The target was NolR, a Rhizobium protein that regulates nodulation genes, and the binder was an antibody Fv.

Target: MNNQSSAAPSPETNAFDNEANFLSAMGNAKRLHILHLLAEGEMSVSVLADEVGLSQSSTSQHLAILREQELVQTRRAAQTIYYSLQSAAATAMLDTLAEIFGWHPRSPVERVRAVGA

Starting Fv: VH: DVQLQESGPSLVKPSQTLSLTCSVTGDSKNLPVWSWIRKFPGNRLEYMGFVNNDNYTRYNPSLKSRISITRDTSKNQYYLDLNSVTTEDTATYYCANFGQSYWGQGTLVTVSA VL: DIVLTQSPATLSVTPGNSVSLSCRASQSKPIVIHWYQQKSHESPRLLIKYNSILESGIPSRFSGSGSGTDFTLSINSVETEDFGMYFCQQSTLYRRTFGGGTKLEIK

Predicted starting complex, target first:
């Protein structure tokens, strides 16, 4: 028996695990770009992929990371899945980053090919 | 600290362009985004738009065809141009940083024939 | 577009009493609310950011709460210097909108 020593299955939990997981989900240039796009409104995977310059499968993997941390949510319309922001914390962080760095999203396709634009 | 001051005409005729300047003094090097906000008679506030340190701008859609926000980095000044004004553009105009923790004193602009 | 409805439009209060000001969003989106005070002939003053974070220099009698579509600014023991307009604002980076305001006045 482990009476309340079922407290025994207490793996090492860091007090900052929630914050670390949140930051890790956002801490990628493509995922930040996706979040900025979704701040304007919901978008399908194909539109997001085009805007960030990735394949749909790669974009879906990034979206899964965001979805796992509940930063984004989905809505089904017929055969299309739309993503939208879900997290007020993500909104606050994007707002803070814009205040500090003055963000300026550019289409990855445009940025790669139009370096001088 | 950071200090902001709006300047420009207090009276503009309909159909003309309203042009305002925001002068920023103090330690603003870590504040790369600047906004314009206006308050109408009757206490309604409207966010007009912003400009960042790369001259990227975003404008309130209701103003998009008439508004221009620009900057002069060497003077640490930010400019609002609002074209084709009507009496409905009569308001107090404020500049502010993006986080809206710093505000200018505001300048009342009256649009009247 | 998210519309913010503030209520009441006018709130009359005797100094020393506590009040709550309401800000309701038209949609349950992941928004954050900021609160501003504006006294006569003054610029707006940021009070509360990101729903509940008190801005530096603001008295602790001010607090913010809420989530989803319902947000509240609370003032514990209103002082005479607190009379004026109060505005809520939502932010989604570039789509920033203000509520219509609540006038706090002496009873």

The site was mostly helical. It centred on the target's Ala88 to Phe101, flanked by His36, Ala39 and Glu40 from another helix and by a loop carrying Gly102 and Trp103. Three exposed acids, Glu40, Asp95 and Glu99, lay among largely nonpolar neighbours.

Antibody residues are numbered sequentially along each chain. Every structure and binding change here came from computational assessment of predicted interfaces, and none was measured.

## Variant 1

Three heavy-chain swaps came together, leucine 31 to isoleucine, valine 33 to leucine and tyrosine 56 to aspartate, and predicted affinity was higher. In CDR-H1, Ile31 made no steady contact, but Leu33 reached beyond the target's Gly102 to Ala98 and Trp103. In CDR-H2, Tyr56 had only grazed the target's Trp103 and Pro105, whereas Asp56 packed against both and formed a salt bridge with Arg106. Better coverage of this loop plausibly outweighed two lost hydrogen bonds to the target's Glu99, though no swap could be credited alone. This variant became the incumbent.

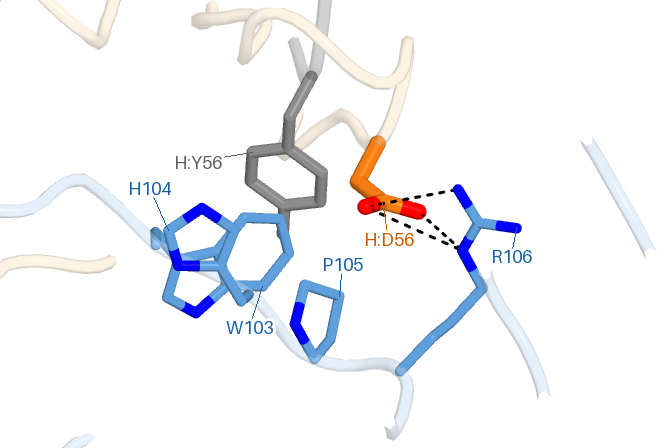
Heavy-chain tyrosine 56 to aspartate beside the target's Trp103, Pro105 and Arg106, with the old side chain gray, the new one orange and target residues blue. The close-ups each come from a single predicted structure, whose polar contacts are dashed; the text counts only contacts that most of the models share.

## Variant 2

With light-chain isoleucine 31 to valine and tyrosine 50 to aspartate, predicted binding was much weaker. The complex could not be placed reliably. Ile31 had been peripheral, but Tyr50, in CDR-L2, had rested on the target's Ala92 and Asp95 and hydrogen-bonded to Thr96. Trading that ring for a carboxylate near an acidic helix was the likelier problem.

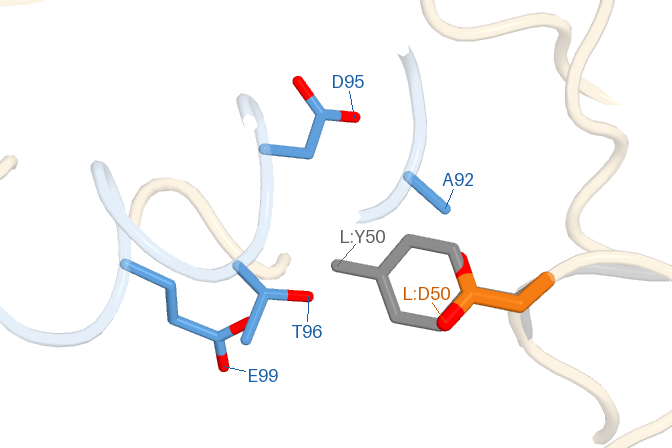
Light-chain tyrosine 50 to aspartate, laid onto the earlier pose, near the target's Ala92, Asp95, Thr96 and Glu99.

## Variant 3

Heavy-chain glycine 99 to methionine, paired with light-chain valine 32 to leucine, was predicted to weaken binding sharply. Met99, in CDR-H3, gained packing and a backbone hydrogen bond with the target's Glu99, and Leu32 kept the valine's contacts with Ala88 and Ala92. However, light-chain Pro30 and Tyr50 lost their hydrogen bonds to the target's Thr91 and Thr96. The longer leucine may have nudged the light chain off the helix.

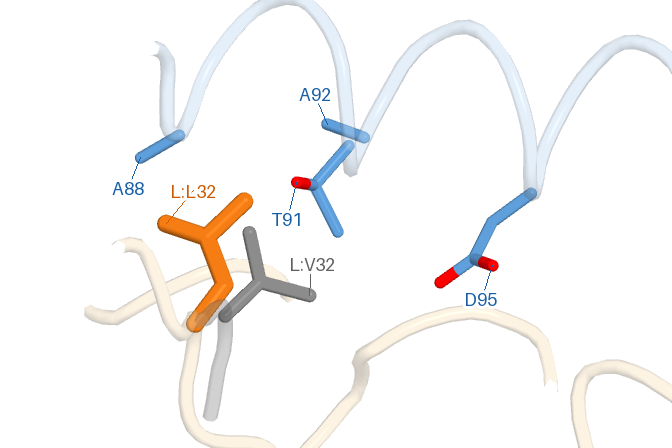
Light-chain valine 32 to leucine beside the target's Ala88, Thr91, Ala92 and Asp95.

## Variant 4

Heavy-chain leucine 33 to phenylalanine joined light-chain isoleucine 31 to phenylalanine and valine 32 to isoleucine, with a strongly negative predicted effect. No dependable pose emerged. All three swaps added bulk, two of them against the target's alanines, so crowding was possible but could not be confirmed.

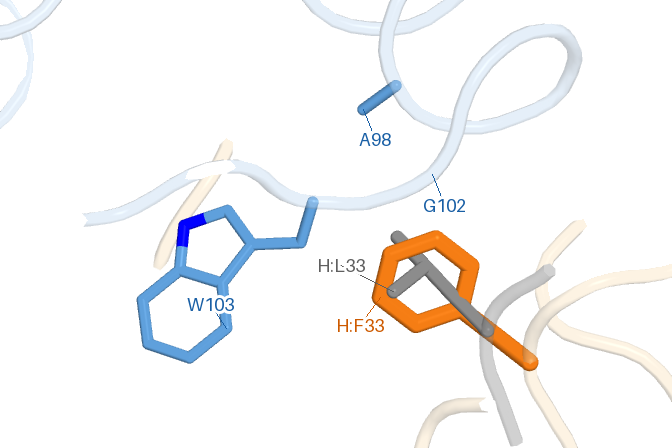
Heavy-chain leucine 33 to phenylalanine near the target's Ala98, Gly102 and Trp103.

## Variant 5

After heavy-chain leucine 33 to methionine and phenylalanine 98 to histidine, plus light-chain tyrosine 94 to lysine, predicted affinity was far lower. Met33 lost the target's Trp103, and His98 gave up the phenylalanine's packing on Ala98 and Glu99. Tyr94, in CDR-L3, had spanned the target's His36, Ala39, Glu40 and Trp103 and made two hydrogen bonds. Lys94 hardly engaged, even with Glu40 nearby, suggesting that complementary charge was a poor substitute for a broad ring here.

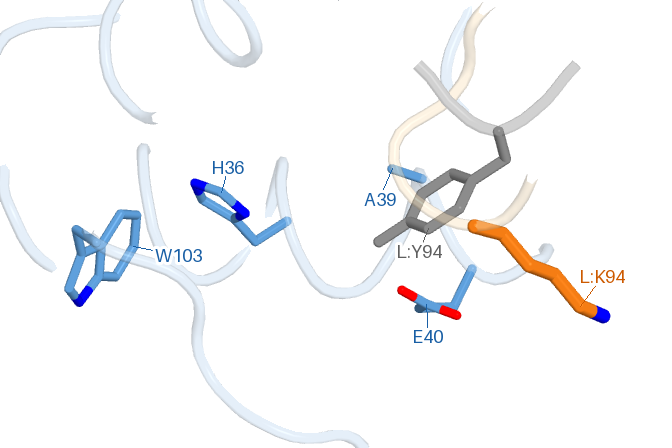
Light-chain tyrosine 94 to lysine among the target's His36, Ala39, Glu40 and Trp103.

## Variant 6

Heavy-chain arginine 58 to proline and glycine 99 to serine, with light-chain serine 91 to threonine, left predicted binding about the same. Pro58 still touched the target's Trp103 but gave up the salt bridge to Glu40, and Thr91 lost the serine's hydrogen bond to Asp95. In exchange, Ser99 bonded twice to the target's Glu99, and light-chain Lys29 paired with Glu42. Gains and losses apparently cancelled, and the incumbent stayed.

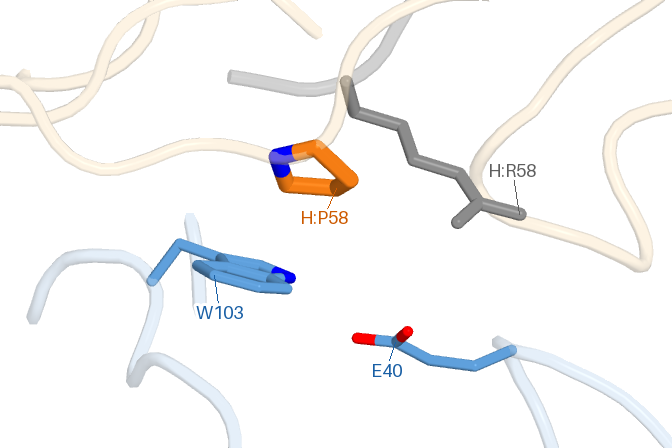
Heavy-chain arginine 58 to proline beside the target's Glu40 and Trp103.

## Variant 7

For heavy-chain lysine 29 to methionine and aspartate 54 to lysine, predicted binding was weaker. Position 29 had no steady contact either way. Asp54, in CDR-H2, had formed a salt bridge with the target's Arg111, while Lys54 found no partner. Reversing the charge beside a basic stretch probably cost more than two recovered hydrogen bonds to the target's Glu99 repaid.

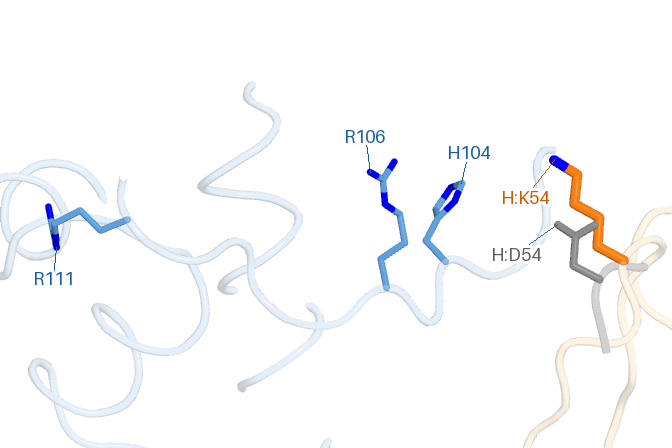
Heavy-chain aspartate 54 to lysine near the target's His104, Arg106 and Arg111.

## Variant 8

Heavy-chain proline 32 to lysine and glycine 99 to leucine were together predicted to strengthen binding. Pro32 had only packed against the end of the target's helix. Lys32, which unlike proline has a backbone NH, made a main-chain hydrogen bond with the target's Glu99, bonded to the backbone of Ile100, and packed on Ile100 and Phe101. Leu99 covered the target's Asp95 and Glu99, which the glycine had scarcely reached, and added a backbone hydrogen bond to Glu99. The gain seemed to come from gripping the helix end, since the lysine formed no salt bridge. Both swaps entered the new incumbent.

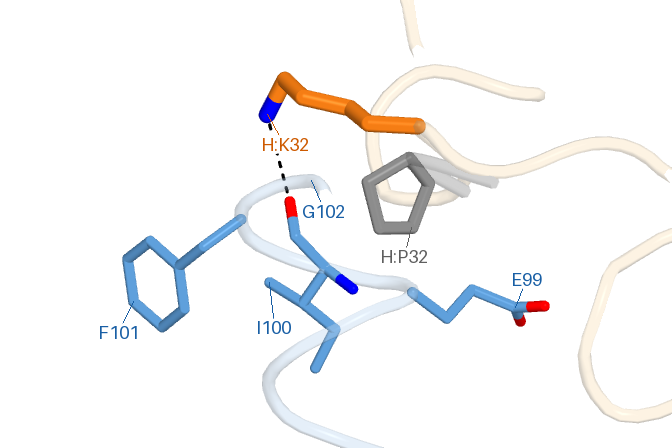
Heavy-chain proline 32 to lysine, with the old binder laid onto the new pose, at the target's Glu99 to Gly102.

## Variant 9

Combining heavy-chain leucine 33 to asparagine with light-chain tyrosine 50 to methionine made predicted affinity much lower. Asn33 exchanged packing on the target's Ala98 and Trp103 for hydrogen bonds to their backbones. Met50 kept only Ala92, where the tyrosine had also covered Thr91 and bonded to Asp95. Heavy-chain Lys32 lost its main-chain bond too, so the new polar contacts apparently fell well short of compensating.

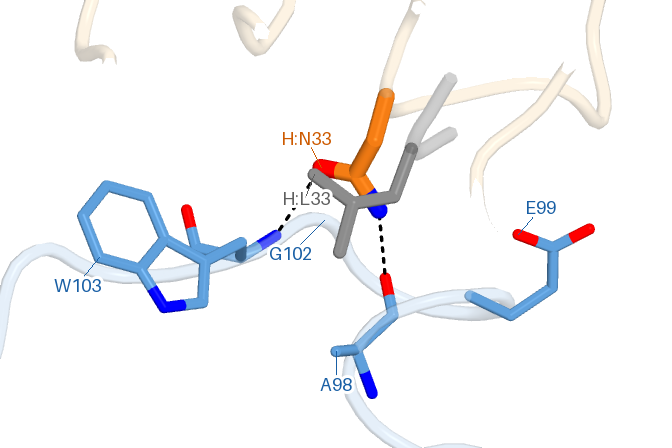
Heavy-chain leucine 33 to asparagine near the target's Ala98, Glu99, Gly102 and Trp103.

## Variant 10

The heavy chain took isoleucine 31 to aspartate, leucine 33 to valine and leucine 99 to proline, and the predicted effect was heavily negative. The pose was too uncertain to read. Asp31 put an acid where isoleucine now packed on the target's Glu99, and Pro99 removed a backbone NH near that same residue. Either could have mattered more than Val33, which the starting design had accommodated.

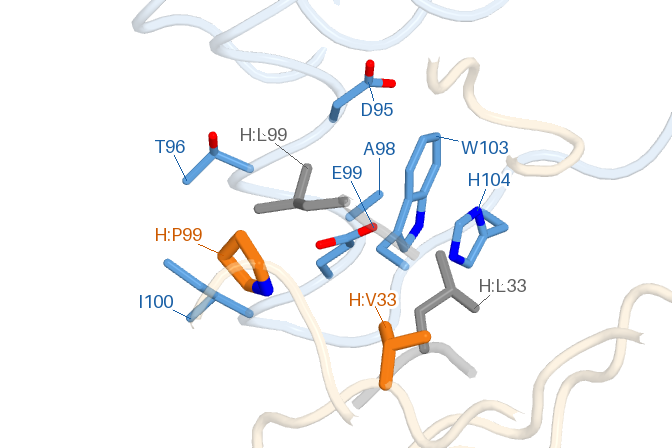
Heavy-chain leucine 33 to valine and leucine 99 to proline near the target's Asp95, Ala98, Glu99 and Trp103.

## Variant 11

Light-chain lysine 29 to methionine and tyrosine 50 to arginine were predicted to weaken binding greatly. Neither residue at 29 held a steady contact. Arg50 touched only the target's Ala92 and made no salt bridge with Asp95, while heavy-chain Ile31 and Lys32 lost contacts at the helix end. As with methionine, a flexible side chain seemed unable to replace the tyrosine's flat face and hydroxyl.

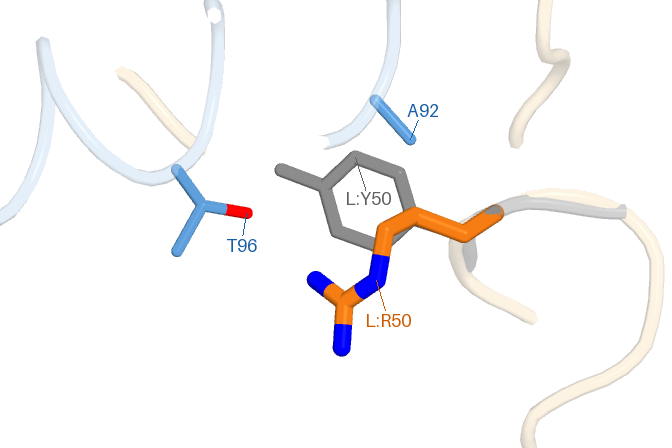
Light-chain tyrosine 50 to arginine, with the old binder laid onto the new pose, near the target's Ala92 and Thr96.

## Variant 12

Heavy-chain leucine 99 to isoleucine, alongside light-chain asparagine 51 to proline and serine 91 to leucine, gave far weaker predicted binding. Ile99 still touched the target's Glu99 but lost the backbone bond and the packing on Asp95. Light-chain positions 51 and 91 contributed little before or after, yet Tyr50 lost its hold on the target's Thr91 and Asp95. The adjacent proline may have distorted CDR-L2.

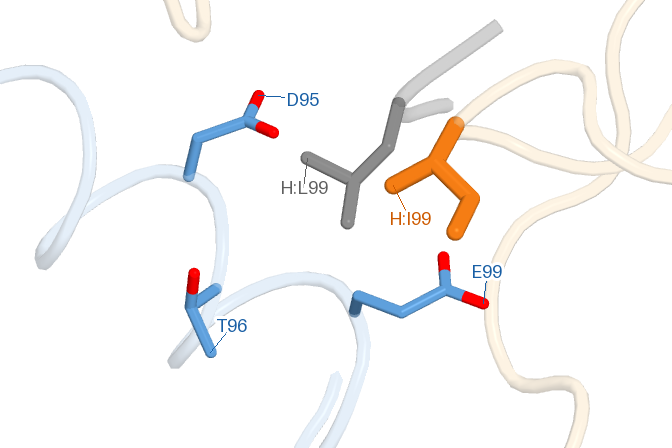
Heavy-chain leucine 99 to isoleucine beside the target's Asp95, Thr96 and Glu99.

## Variant 13

When heavy-chain phenylalanine 50 to tryptophan and phenylalanine 98 to leucine accompanied light-chain serine 91 to methionine, predicted affinity was markedly lower. The pose shifted. Trp50 met the target's His104 instead of Trp103, and Leu98 lost all the phenylalanine's contacts with Asp95 and Glu99. Met91 gained packing on Asp95, but resizing three side chains at once appeared to unseat the heavy chain.

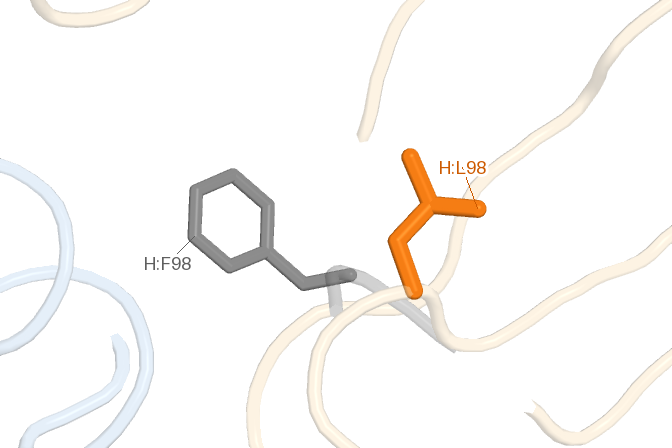
Heavy-chain phenylalanine 98 to leucine, with the old binder laid onto the new pose and no target residue close enough to draw.

## Variant 14

Heavy-chain leucine 33 to tyrosine came with light-chain isoleucine 31 to valine and tyrosine 50 to leucine, and the predicted effect was severely negative. No trustworthy pose was found, leaving the cause open. The swaps put a ring where leucine had fitted against the target's Ala98 and Trp103, and removed the hydroxyl available to Asp95.

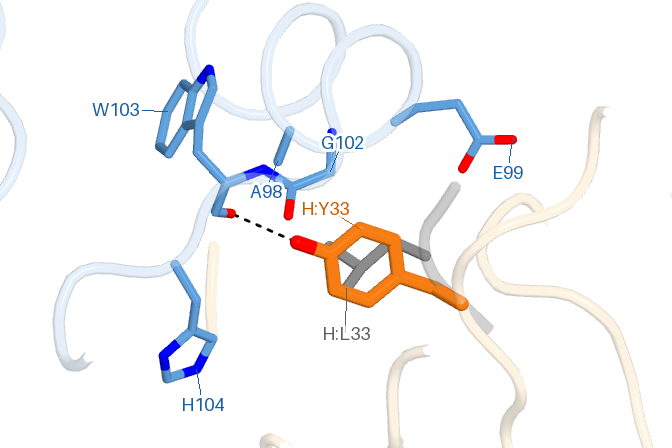
Heavy-chain leucine 33 to tyrosine near the target's Ala98, Gly102, Trp103 and His104.

## Variant 15

Heavy-chain leucine 33 to proline plus light-chain isoleucine 31 to valine left predicted binding much weaker. Pro33 no longer reached the target's Ala98 or Trp103, and Val31 lost the isoleucine's packing on Leu85. Heavy-chain Lys32 again lost its main-chain bond. Both replacements were probably too short, and proline may also have bent CDR-H1.

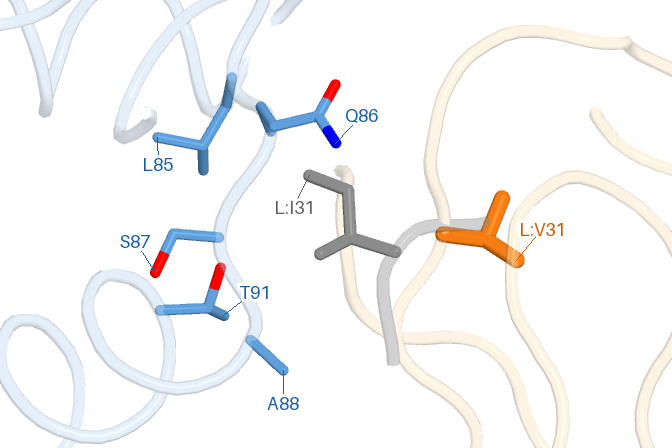
Light-chain isoleucine 31 to valine beside the target's Leu85 to Ala88 and Thr91.

## The resulting design

Variant 8 was the best overall, with a confidently modelled interface and far higher predicted affinity than the start. It carried heavy-chain Ile31, Lys32, Leu33, Asp56 and Leu99, with the light chain unchanged.

Final Fv: VH: DVQLQESGPSLVKPSQTLSLTCSVTGDSKNIKLWSWIRKFPGNRLEYMGFVNNDNDTRYNPSLKSRISITRDTSKNQYYLDLNSVTTEDTATYYCANFLQSYWGQGTLVTVSA VL: DIVLTQSPATLSVTPGNSVSLSCRASQSKPIVIHWYQQKSHESPRLLIKYNSILESGIPSRFSGSGSGTDFTLSINSVETEDFGMYFCQQSTLYRRTFGGGTKLEIK

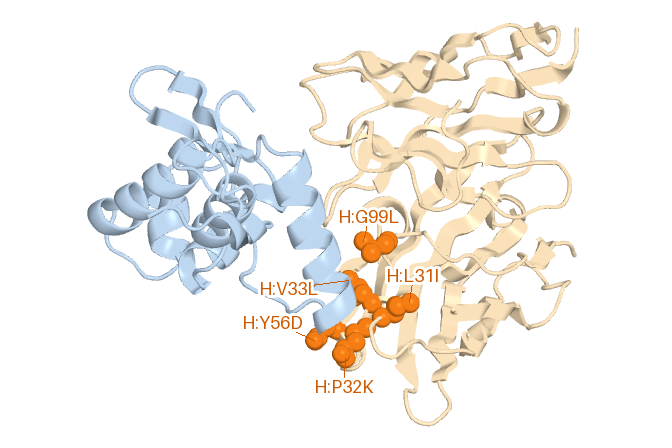
The whole final complex, with the target pale blue, the binder pale orange and side chains that differ from the start as orange spheres.

## What the target wants

The predictions favored a close grip on the target's Asp95 and Glu99 and the helix end beyond them. Heavy-chain Ile31, Phe98 and Leu99 supplied nonpolar packing, Lys32 and Asn97 added hydrogen bonds, and light-chain Arg96 paired with Asp95. Around the target's Trp103, they favored a medium aliphatic side chain at heavy-chain 33 and phenylalanine at 50, with acids at 54 and 56 toward the target's arginines. On the light chain, they favored tyrosines at 50 and 94, isoleucine at 31 and a compact valine at 32. Heavy-chain Arg58's salt bridge to the target's Glu40 looked more negotiable.

The swaps to avoid, by these predictions, were those that replaced the contacting aromatics, moved heavy-chain 33 away from leucine, put a positive charge at heavy-chain 54 or enlarged light-chain 32. Every variant combined swaps, so these preferences remained inferences from groups of changes.